The antibody Fv described here covers a surface of a bacterial plasmid stabilization protein where a strand near the amino terminus lies beside a helical face. Nonpolar side chains from both elements form a hydrophobic patch, bordered by aspartates and arginines. Every structure and every statement about binding below comes from computation rather than experiment.

Target sequence: MSPRQIDVHPEAVAEARAAAQWYRERSALATDAFLAELDRAVERITENPEMYPRYVRGTRRYLLQRFPFYLVYREVSGKLEVVAIAHGRRKPGYWKRRIA

Starting Fv: VH: EVQLVESGGGVVQPGGSLRLSCAASGFTILSYAMHWVRQAPGKGLEWVSVIIPGSSNTYYADSVKGRFSISRDDSKNSLYLQMNSLRTEDTALYYCAKTKSENRFKAIYGGFPMDVWGQGTTVTVSS VL: QSVLTQPPSASGTPGQRVTISCSGSSSNIGGDDVNWYQQLPGTAPKLLIYSNNKRPSGVPDRFSGSKSGTSASLAISGLQSEDEADYYCAALDDNVVLVFGGGTKLTVL

Structure prediction before any mutation:
Amino acid sequence: MSPRQIDVHPEAVAEARAAAQWYRERSALATDAFLAELDRAVERITENPEMYPRYVRGTRRYLLQRFPFYLVYREVSGKLEVVAIAHGRRKPGYWKRRIA
Amino acid sequence: EVQLVESGGGVVQPGGSLRLSCAASGFTILSYAMHWVRQAPGKGLEWVSVIIPGSSNTYYADSVKGRFSISRDDSKNSLYLQMNSLRTEDTALYYCAKTKSENRFKAIYGGFPMDVWGQGTTVTVSS
Amino acid sequence: QSVLTQPPSASGTPGQRVTISCSGSSSNIGGDDVNWYQQLPGTAPKLLIYSNNKRPSGVPDRFSGSKSGTSASLAISGLQSEDEADYYCAALDDNVVLVFGGGTKLTVL
């Protein structure tokens, strides 16, 4: 069984790097755990893309377990894409221009 | 017995095209971020491009954007670099390299430490 | 600019400790890990240090790395003649562009 591929929007990559840097300034262990949860999240999304709750604008979201972040993702024309890696306090839908 | 072997280099005129290949053995190329890095004669290392594991995401150095295209063929366990509109400044030894970690976010944040390199293939662009 | 600056050369005698600096900015070294590569004459580069200060298997512990702010340093203690090589620092910048330093040619006298 081959897992599906998933792309990550460049601005979502930037969000993950900024968050990782914030954790790095506080705890190397927290940084490693955060990155590991992100990598696990993309694996789980590719394994079962319809398993996680629907969100706005035709997306779904995957909540991280130990960190206040979620991945916003979608499927268009058979392709999976993470459009945001968002802190829980961000305004819902701030990423909408990434999917226009 | 992890190994990378580049091929496809040669002599080409400015404006020409070449396609480089990199055959991987001992690991599954799809699982790792894979790079092209070049070194002009007597010069330092210059990163060219990366393709991200489990995705079609690609990134390029500004010097090659729009002219070069990185790709992979998972069935052949091979990496490619399509080089178009070649210039004399593209003359270099081209290396294929594998990122150490198979995870994408951990690799990206860590700056893509490249733990396996090929021997390189030479590209010469001259009239 | 986002260029990593290294001294173009360094030297030492066998048994000495030598350091090689790498100076960057908040957009590269300041925001991400630094990796170091060794390139022996006529060979492909070899990963020497990753994650600022970690050694891959097979790299002797006389090689060490450190990072402070927007700068990094590679230290080689107990210098040996086989350490004569070019050394490159590398870091990813805010645009996901991997940047190498200009390289340092280490001569063992």

Numbering runs sequentially along each chain, not by an antibody scheme, and residues with no heavy-chain or light-chain label belong to the target. Each mutant is compared with the parent, the best design so far.

The first mutant changes heavy-chain S to T at position 56 and Y to L at position 109, and light-chain D to Y at position 33. The bottom line is improved predicted binding. The leucine packs against A16 and R17 in place of A20, Q21 and R24, keeps L35, and hydrogen-bonds to R24 through its backbone. Light-chain Y33 trades a salt bridge with R24 for packing against it, while the threonine preserves the bonds to D7. The target's arginines may be useful as packing surfaces as well as charges, though no single mutation can be credited. This mutant becomes the parent.

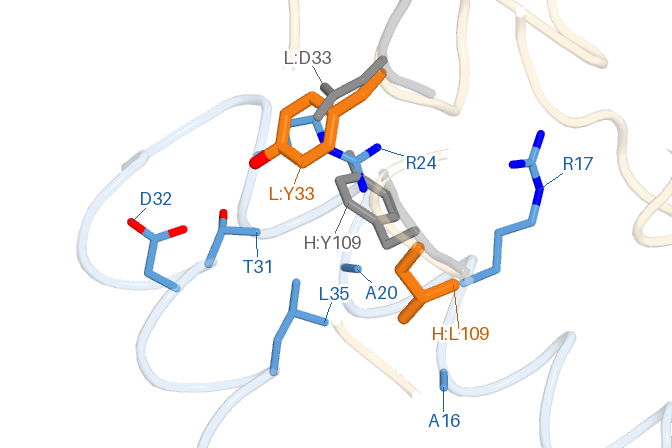
Heavy-chain Y to L at position 109 and light-chain D to Y at position 33 near A16, R17, R24 and L35, with old side chains gray, new ones orange and the target blue. Dashes in these pictures mark polar contacts in a single prediction; the text counts only contacts that most of the models share.

Heavy-chain T to N at position 56 and F to W at position 105, with light-chain S to Y at position 27, greatly decrease the predicted affinity. The tryptophan stays on the hydrophobic patch but loses V42 and the backbone hydrogen bond to D39, perhaps because of its bulk. The asparagine moves from D7 to Q5, neighbouring heavy-chain G54 releases the backbone of I6, and light-chain position 27 loses its bond to R17. The parent is retained.

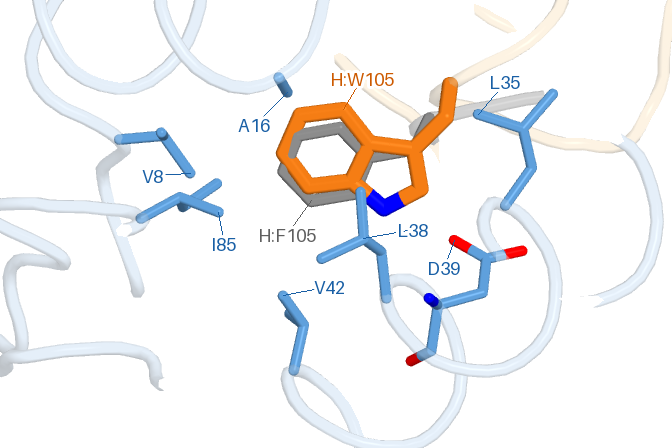
Heavy-chain F to W at position 105, among V8, A16, L38, D39 and V42.

With heavy-chain N to G at position 103 and R to Y at position 104, and light-chain G to S at position 31 installed, the Fv is predicted to be a superior binder. The tyrosine keeps the arginine's packing on V8 and backbone bond to D39, though not its bond to I6, and the glycine only grazes D39. The serine initially loses a backbone bond to R24. The benefit may be indirect, since heavy-chain S55 gains hydrogen bonds to D7 and the I6 backbone, and heavy-chain T56 gains one to K79. All three mutations are carried forward.

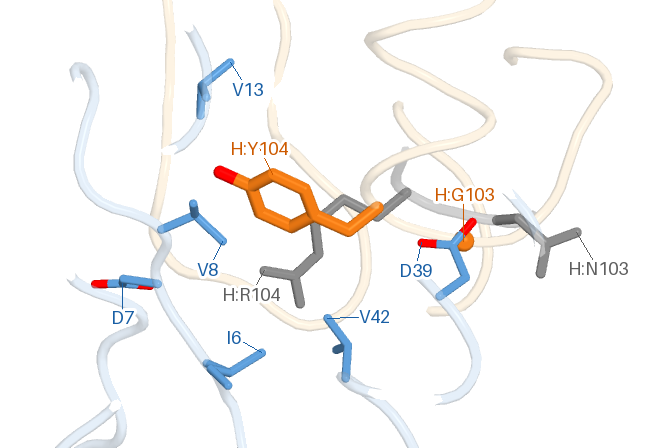
Heavy-chain R to Y at position 104 and N to G at position 103, near I6, V8 and D39.

The next mutant combines heavy-chain L to Y at position 30, G to H at position 54 and F to M at position 105 with light-chain N to W at position 28. The result is much poorer predicted binding. Methionine still reaches V8 and L38 but gives up A16, V42 and I85, suggesting that a flexible chain covers the patch less well than a ring. The histidine keeps the backbone pairing with I6, and neither new aromatic residue finds a firm contact. None is kept.

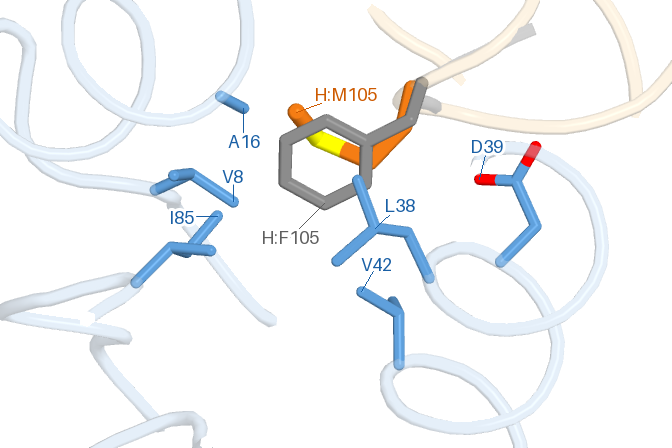
Heavy-chain F to M at position 105, among V8, A16, L38, V42 and I85.

Changing heavy-chain G to R at position 103 and K to L at position 106, and light-chain Y to D at position 33, sharply lowers the computed affinity. The arginine forms a salt bridge with E43, and the aspartate forms one with R24 in place of the tyrosine's packing. However, the leucine loses the lysine's contact with A36, and light-chain K54 loses its salt bridge to target D32. The new charge pairs apparently do not repay these losses, and the parent stands.

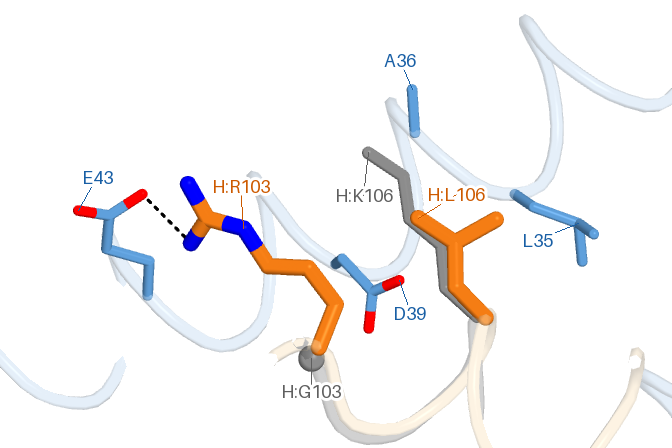
Heavy-chain K to L at position 106 and G to R at position 103, beside L35, A36, D39 and E43.

With heavy-chain I to V at position 29, I to L at position 52 and E to K at position 102, plus light-chain V to I at position 96, the Fv is expected to bind better. The longer isoleucine packs against V13, which valine only brushed. The lysine, like the glutamate before it, scarcely meets D39, but its positive charge may suit that acidic neighbourhood better. The other two positions make no stable target contact before or after. The four mutations enter the parent together, their separate contributions unresolved.

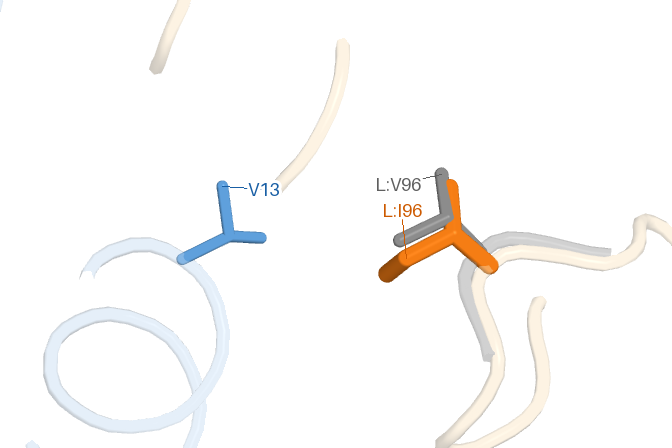
Light-chain V to I at position 96, beside V13.

For heavy-chain S to L at position 55, with light-chain D to S at position 93 and D to E at position 94, the verdict is far poorer predicted binding. Leucine has no hydroxyl, so packing against Q5, D7 and K79 replaces the hydrogen bonds to I6 and D7, and heavy-chain G54 loses its backbone pairing. Light-chain position 93 remains marginal, while the glutamate fails to keep the salt bridge to R17, suggesting that length matters as well as charge. The mutant is discarded.

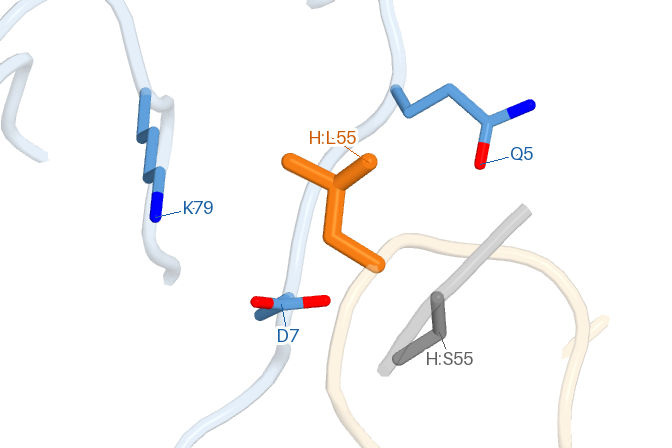
Heavy-chain S to L at position 55 near Q5, D7 and K79, with the parent laid onto the mutant's pose.

Heavy-chain T to R at position 56 and G to N at position 103, together with light-chain D to M at position 32 and I to M at position 96, strongly reduce the modelled affinity. The arginine exchanges a side-chain bond to D7 for one to Q5 and brings a positive charge close to K79, which probably repels it. The methionines give up a salt bridge to R17 and close packing on V13, respectively. The asparagine's renewed contact with D39 does not appear to compensate, and the parent is unchanged.

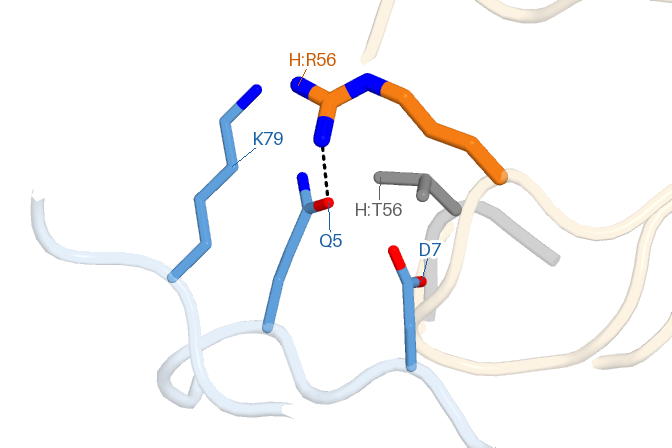
Heavy-chain T to R at position 56, near Q5, D7 and K79.

Carrying heavy-chain L to S at position 30, Y to T at position 104 and F to L at position 105, the Fv is predicted to be a much inferior binder. Each smaller side chain covers less: serine leaves P3, threonine hardly reaches V8, and leucine retains only V8 and I85. The latter two also lose their backbone bonds to D39, and the heavy-chain CDR2 loop loses bonds to I6 and D7. Packing on the patch may therefore help hold the adjacent polar contacts in place. These mutations are dropped.

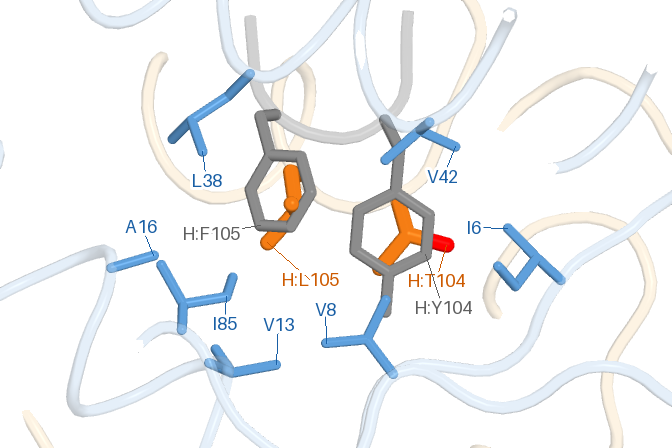
Heavy-chain F to L at position 105 and Y to T at position 104, among V8, A16, L38, V42 and I85.

Another mutant joins heavy-chain F to D at position 105 to light-chain D to Y at position 32, Y to D at position 33 and D to Q at position 94. The outcome is far weaker predicted binding. No reliable pose emerges, so its contacts are unknown. Plausibly, it is costly to put a carboxylate on the hydrophobic patch while removing both salt-bridge partners of R17. The parent remains.

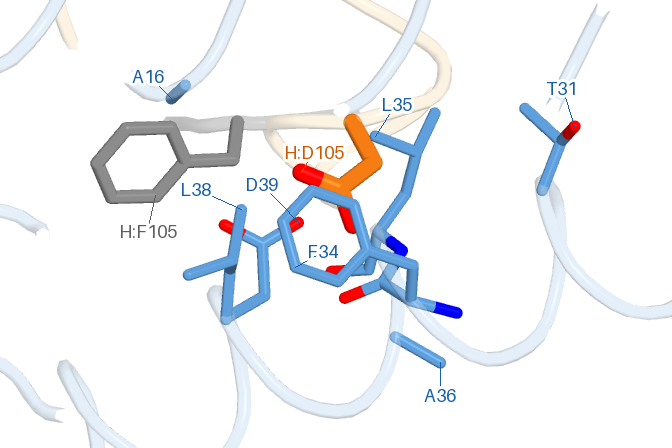
Heavy-chain F to D at position 105, with the mutant laid onto the parent's pose near A16, L35, L38 and D39.

Substituting heavy-chain S to T at position 55, and light-chain S to P at position 27 and Y to R at position 33, greatly lowers the expected affinity. Although threonine keeps a hydroxyl, it merely packs against I6 and makes neither of the serine's hydrogen bonds. The proline loses the backbone bond to R17, and the arginine still packs against R24 but now sets like charges together. The mutant is set aside.

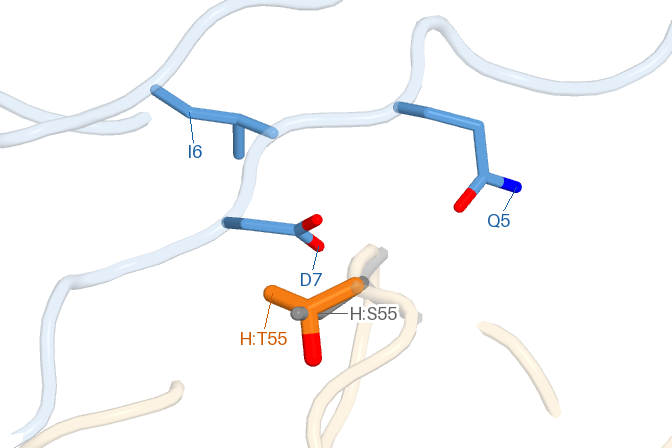
Heavy-chain S to T at position 55, beside Q5, I6 and D7.

With heavy-chain S to R at position 55, and light-chain S to Q at position 27 and K to Y at position 54, the Fv is modelled as a far weaker binder. The arginine rests against Q5 instead of bonding to I6 and D7, and both its neighbours lose backbone bonds to that strand. The tyrosine forfeits the salt bridge to target D32. Because the glutamine preserves the backbone bond to R17, the other two mutations are the likelier causes. None is adopted.

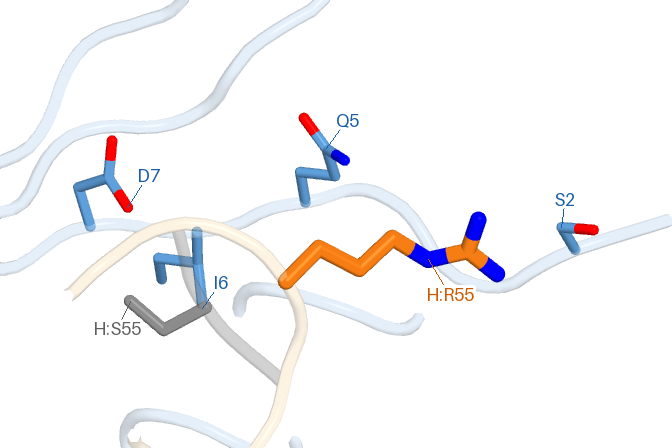
Heavy-chain S to R at position 55, near S2, Q5, I6 and D7.

For heavy-chain T to S at position 56, T to D at position 99 and K to S at position 102, the bottom line is essentially unaffected predicted binding. Serine makes the same bonds to D7 as threonine, so either small hydroxyl residue seems adequate. Heavy-chain position 99 has no stable target contact in either form, and the lysine had only a glancing one with D39. With no clear gain, the parent is kept.

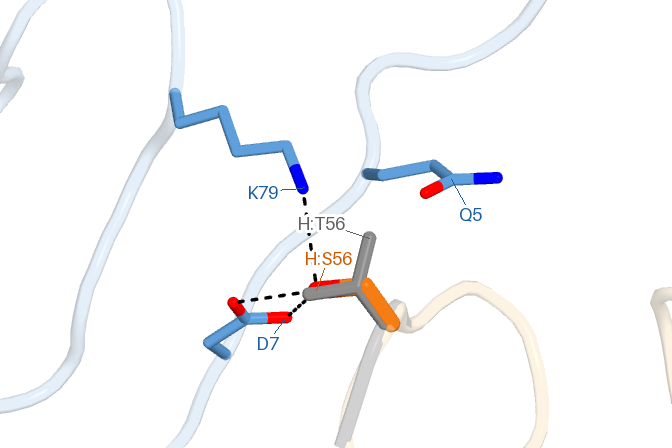
Heavy-chain T to S at position 56, near Q5, D7 and K79.

Heavy-chain G to N at position 103 and F to T at position 105, with light-chain L to D at position 92, severely decrease the predicted affinity. The complex cannot be modelled with confidence, so only the parent's contacts offer guidance. Threonine is probably too small and polar to replace the phenyl ring, and the fate of the backbone bond from light-chain position 92 to R17 is unknown. The mutant is not taken forward.

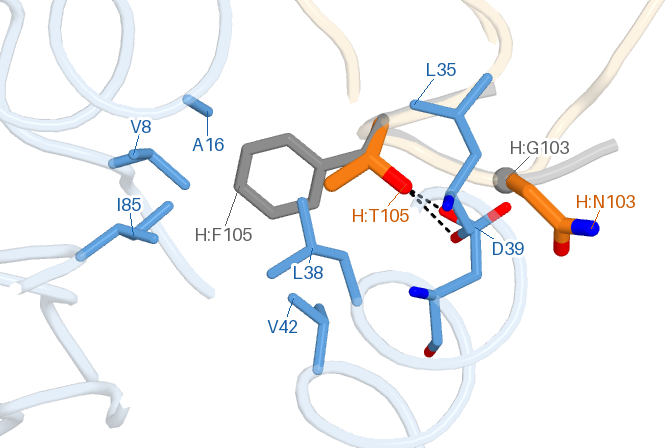
Heavy-chain F to T at position 105 and G to N at position 103, shown with V8, L38, D39 and I85.

Once heavy-chain Y to I at position 104 and L to Y at position 109, and light-chain S to G at position 31 and Y to D at position 33 are installed, the Fv is predicted to be an inferior binder. The isoleucine loses V8, and the new tyrosine leaves A16 and R17 for A20, R24 and T31. R24 gains a hydrogen bond from that tyrosine and a salt bridge from the aspartate, and the glycine adds a backbone bond to Q21. These gains seem not to offset the lost packing and the loss of heavy-chain S55's bonds to the strand. The parent stays.

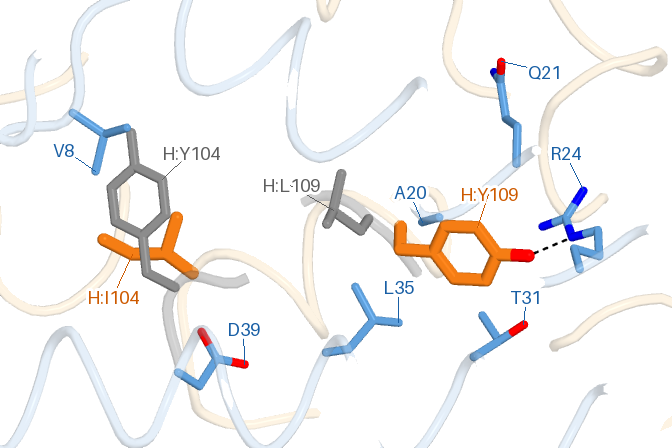
Heavy-chain L to Y at position 109 and Y to I at position 104, near V8, A20, R24, L35 and D39.

Mutating heavy-chain G to F at position 54, F to W at position 105 and L to Y at position 109 gives much poorer computed binding. The phenylalanine keeps the backbone pairing with I6, the tryptophan gains V13 but loses V42, and the tyrosine again leaves A16 and R17. The light chain also loses bonds to R17, Q21 and target D32, suggesting that the added bulk shifts how the Fv sits. These mutations are rejected.

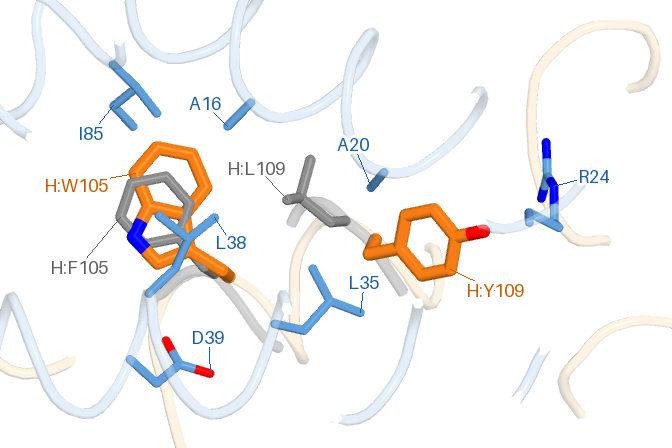
Heavy-chain F to W at position 105 and L to Y at position 109, among A16, A20, R24, L35 and L38.

The best design is thus the sixth mutant, which also carries the mutations of the first and third. It is predicted to bind far better than the starting Fv, and its interface is modelled with confidence.

Final Fv: VH: EVQLVESGGGVVQPGGSLRLSCAASGFTVLSYAMHWVRQAPGKGLEWVSVILPGSTNTYYADSVKGRFSISRDDSKNSLYLQMNSLRTEDTALYYCAKTKSKGYFKAILGGFPMDVWGQGTTVTVSS VL: QSVLTQPPSASGTPGQRVTISCSGSSSNIGSDYVNWYQQLPGTAPKLLIYSNNKRPSGVPDRFSGSKSGTSASLAISGLQSEDEADYYCAALDDNIVLVFGGGTKLTVL

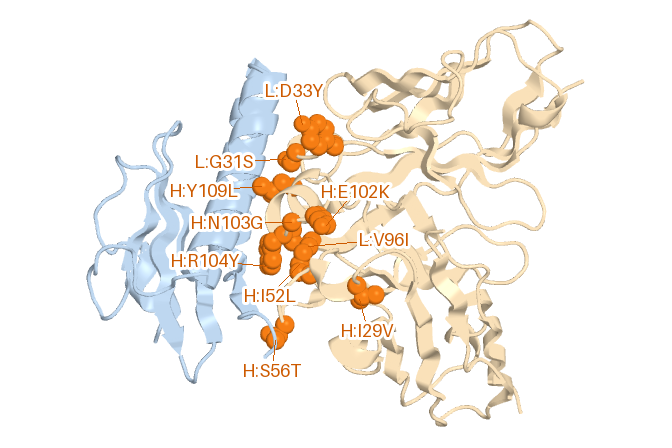
The final complex, with the target pale blue, the Fv pale orange and side chains that differ from the start as orange spheres.

Because the mutations come in groups, preferences at single positions are inferences. The predictions most consistently favor phenylalanine at heavy-chain position 105, covering V8, A16, L38, V42 and I85 while the surrounding backbone bonds to D39. Every mutant replacing it, whether with a larger, smaller or polar residue, fares far worse. Along the strand they favor serine at heavy-chain position 55 and serine or threonine at 56, with heavy-chain G54 paired to the I6 backbone.

Around this core, the predictions favor packing by heavy-chain Y104 on V8, heavy-chain L109 on A16, R17 and L35, light-chain I96 on V13 and light-chain Y33 on R24. They also favor keeping the salt bridges from light-chain D32 and D94 to R17, and from light-chain K54 to target D32. They disfavor extra bulk along the strand, positive charge beside K79 or R24, and new salt bridges gained at the expense of existing packing.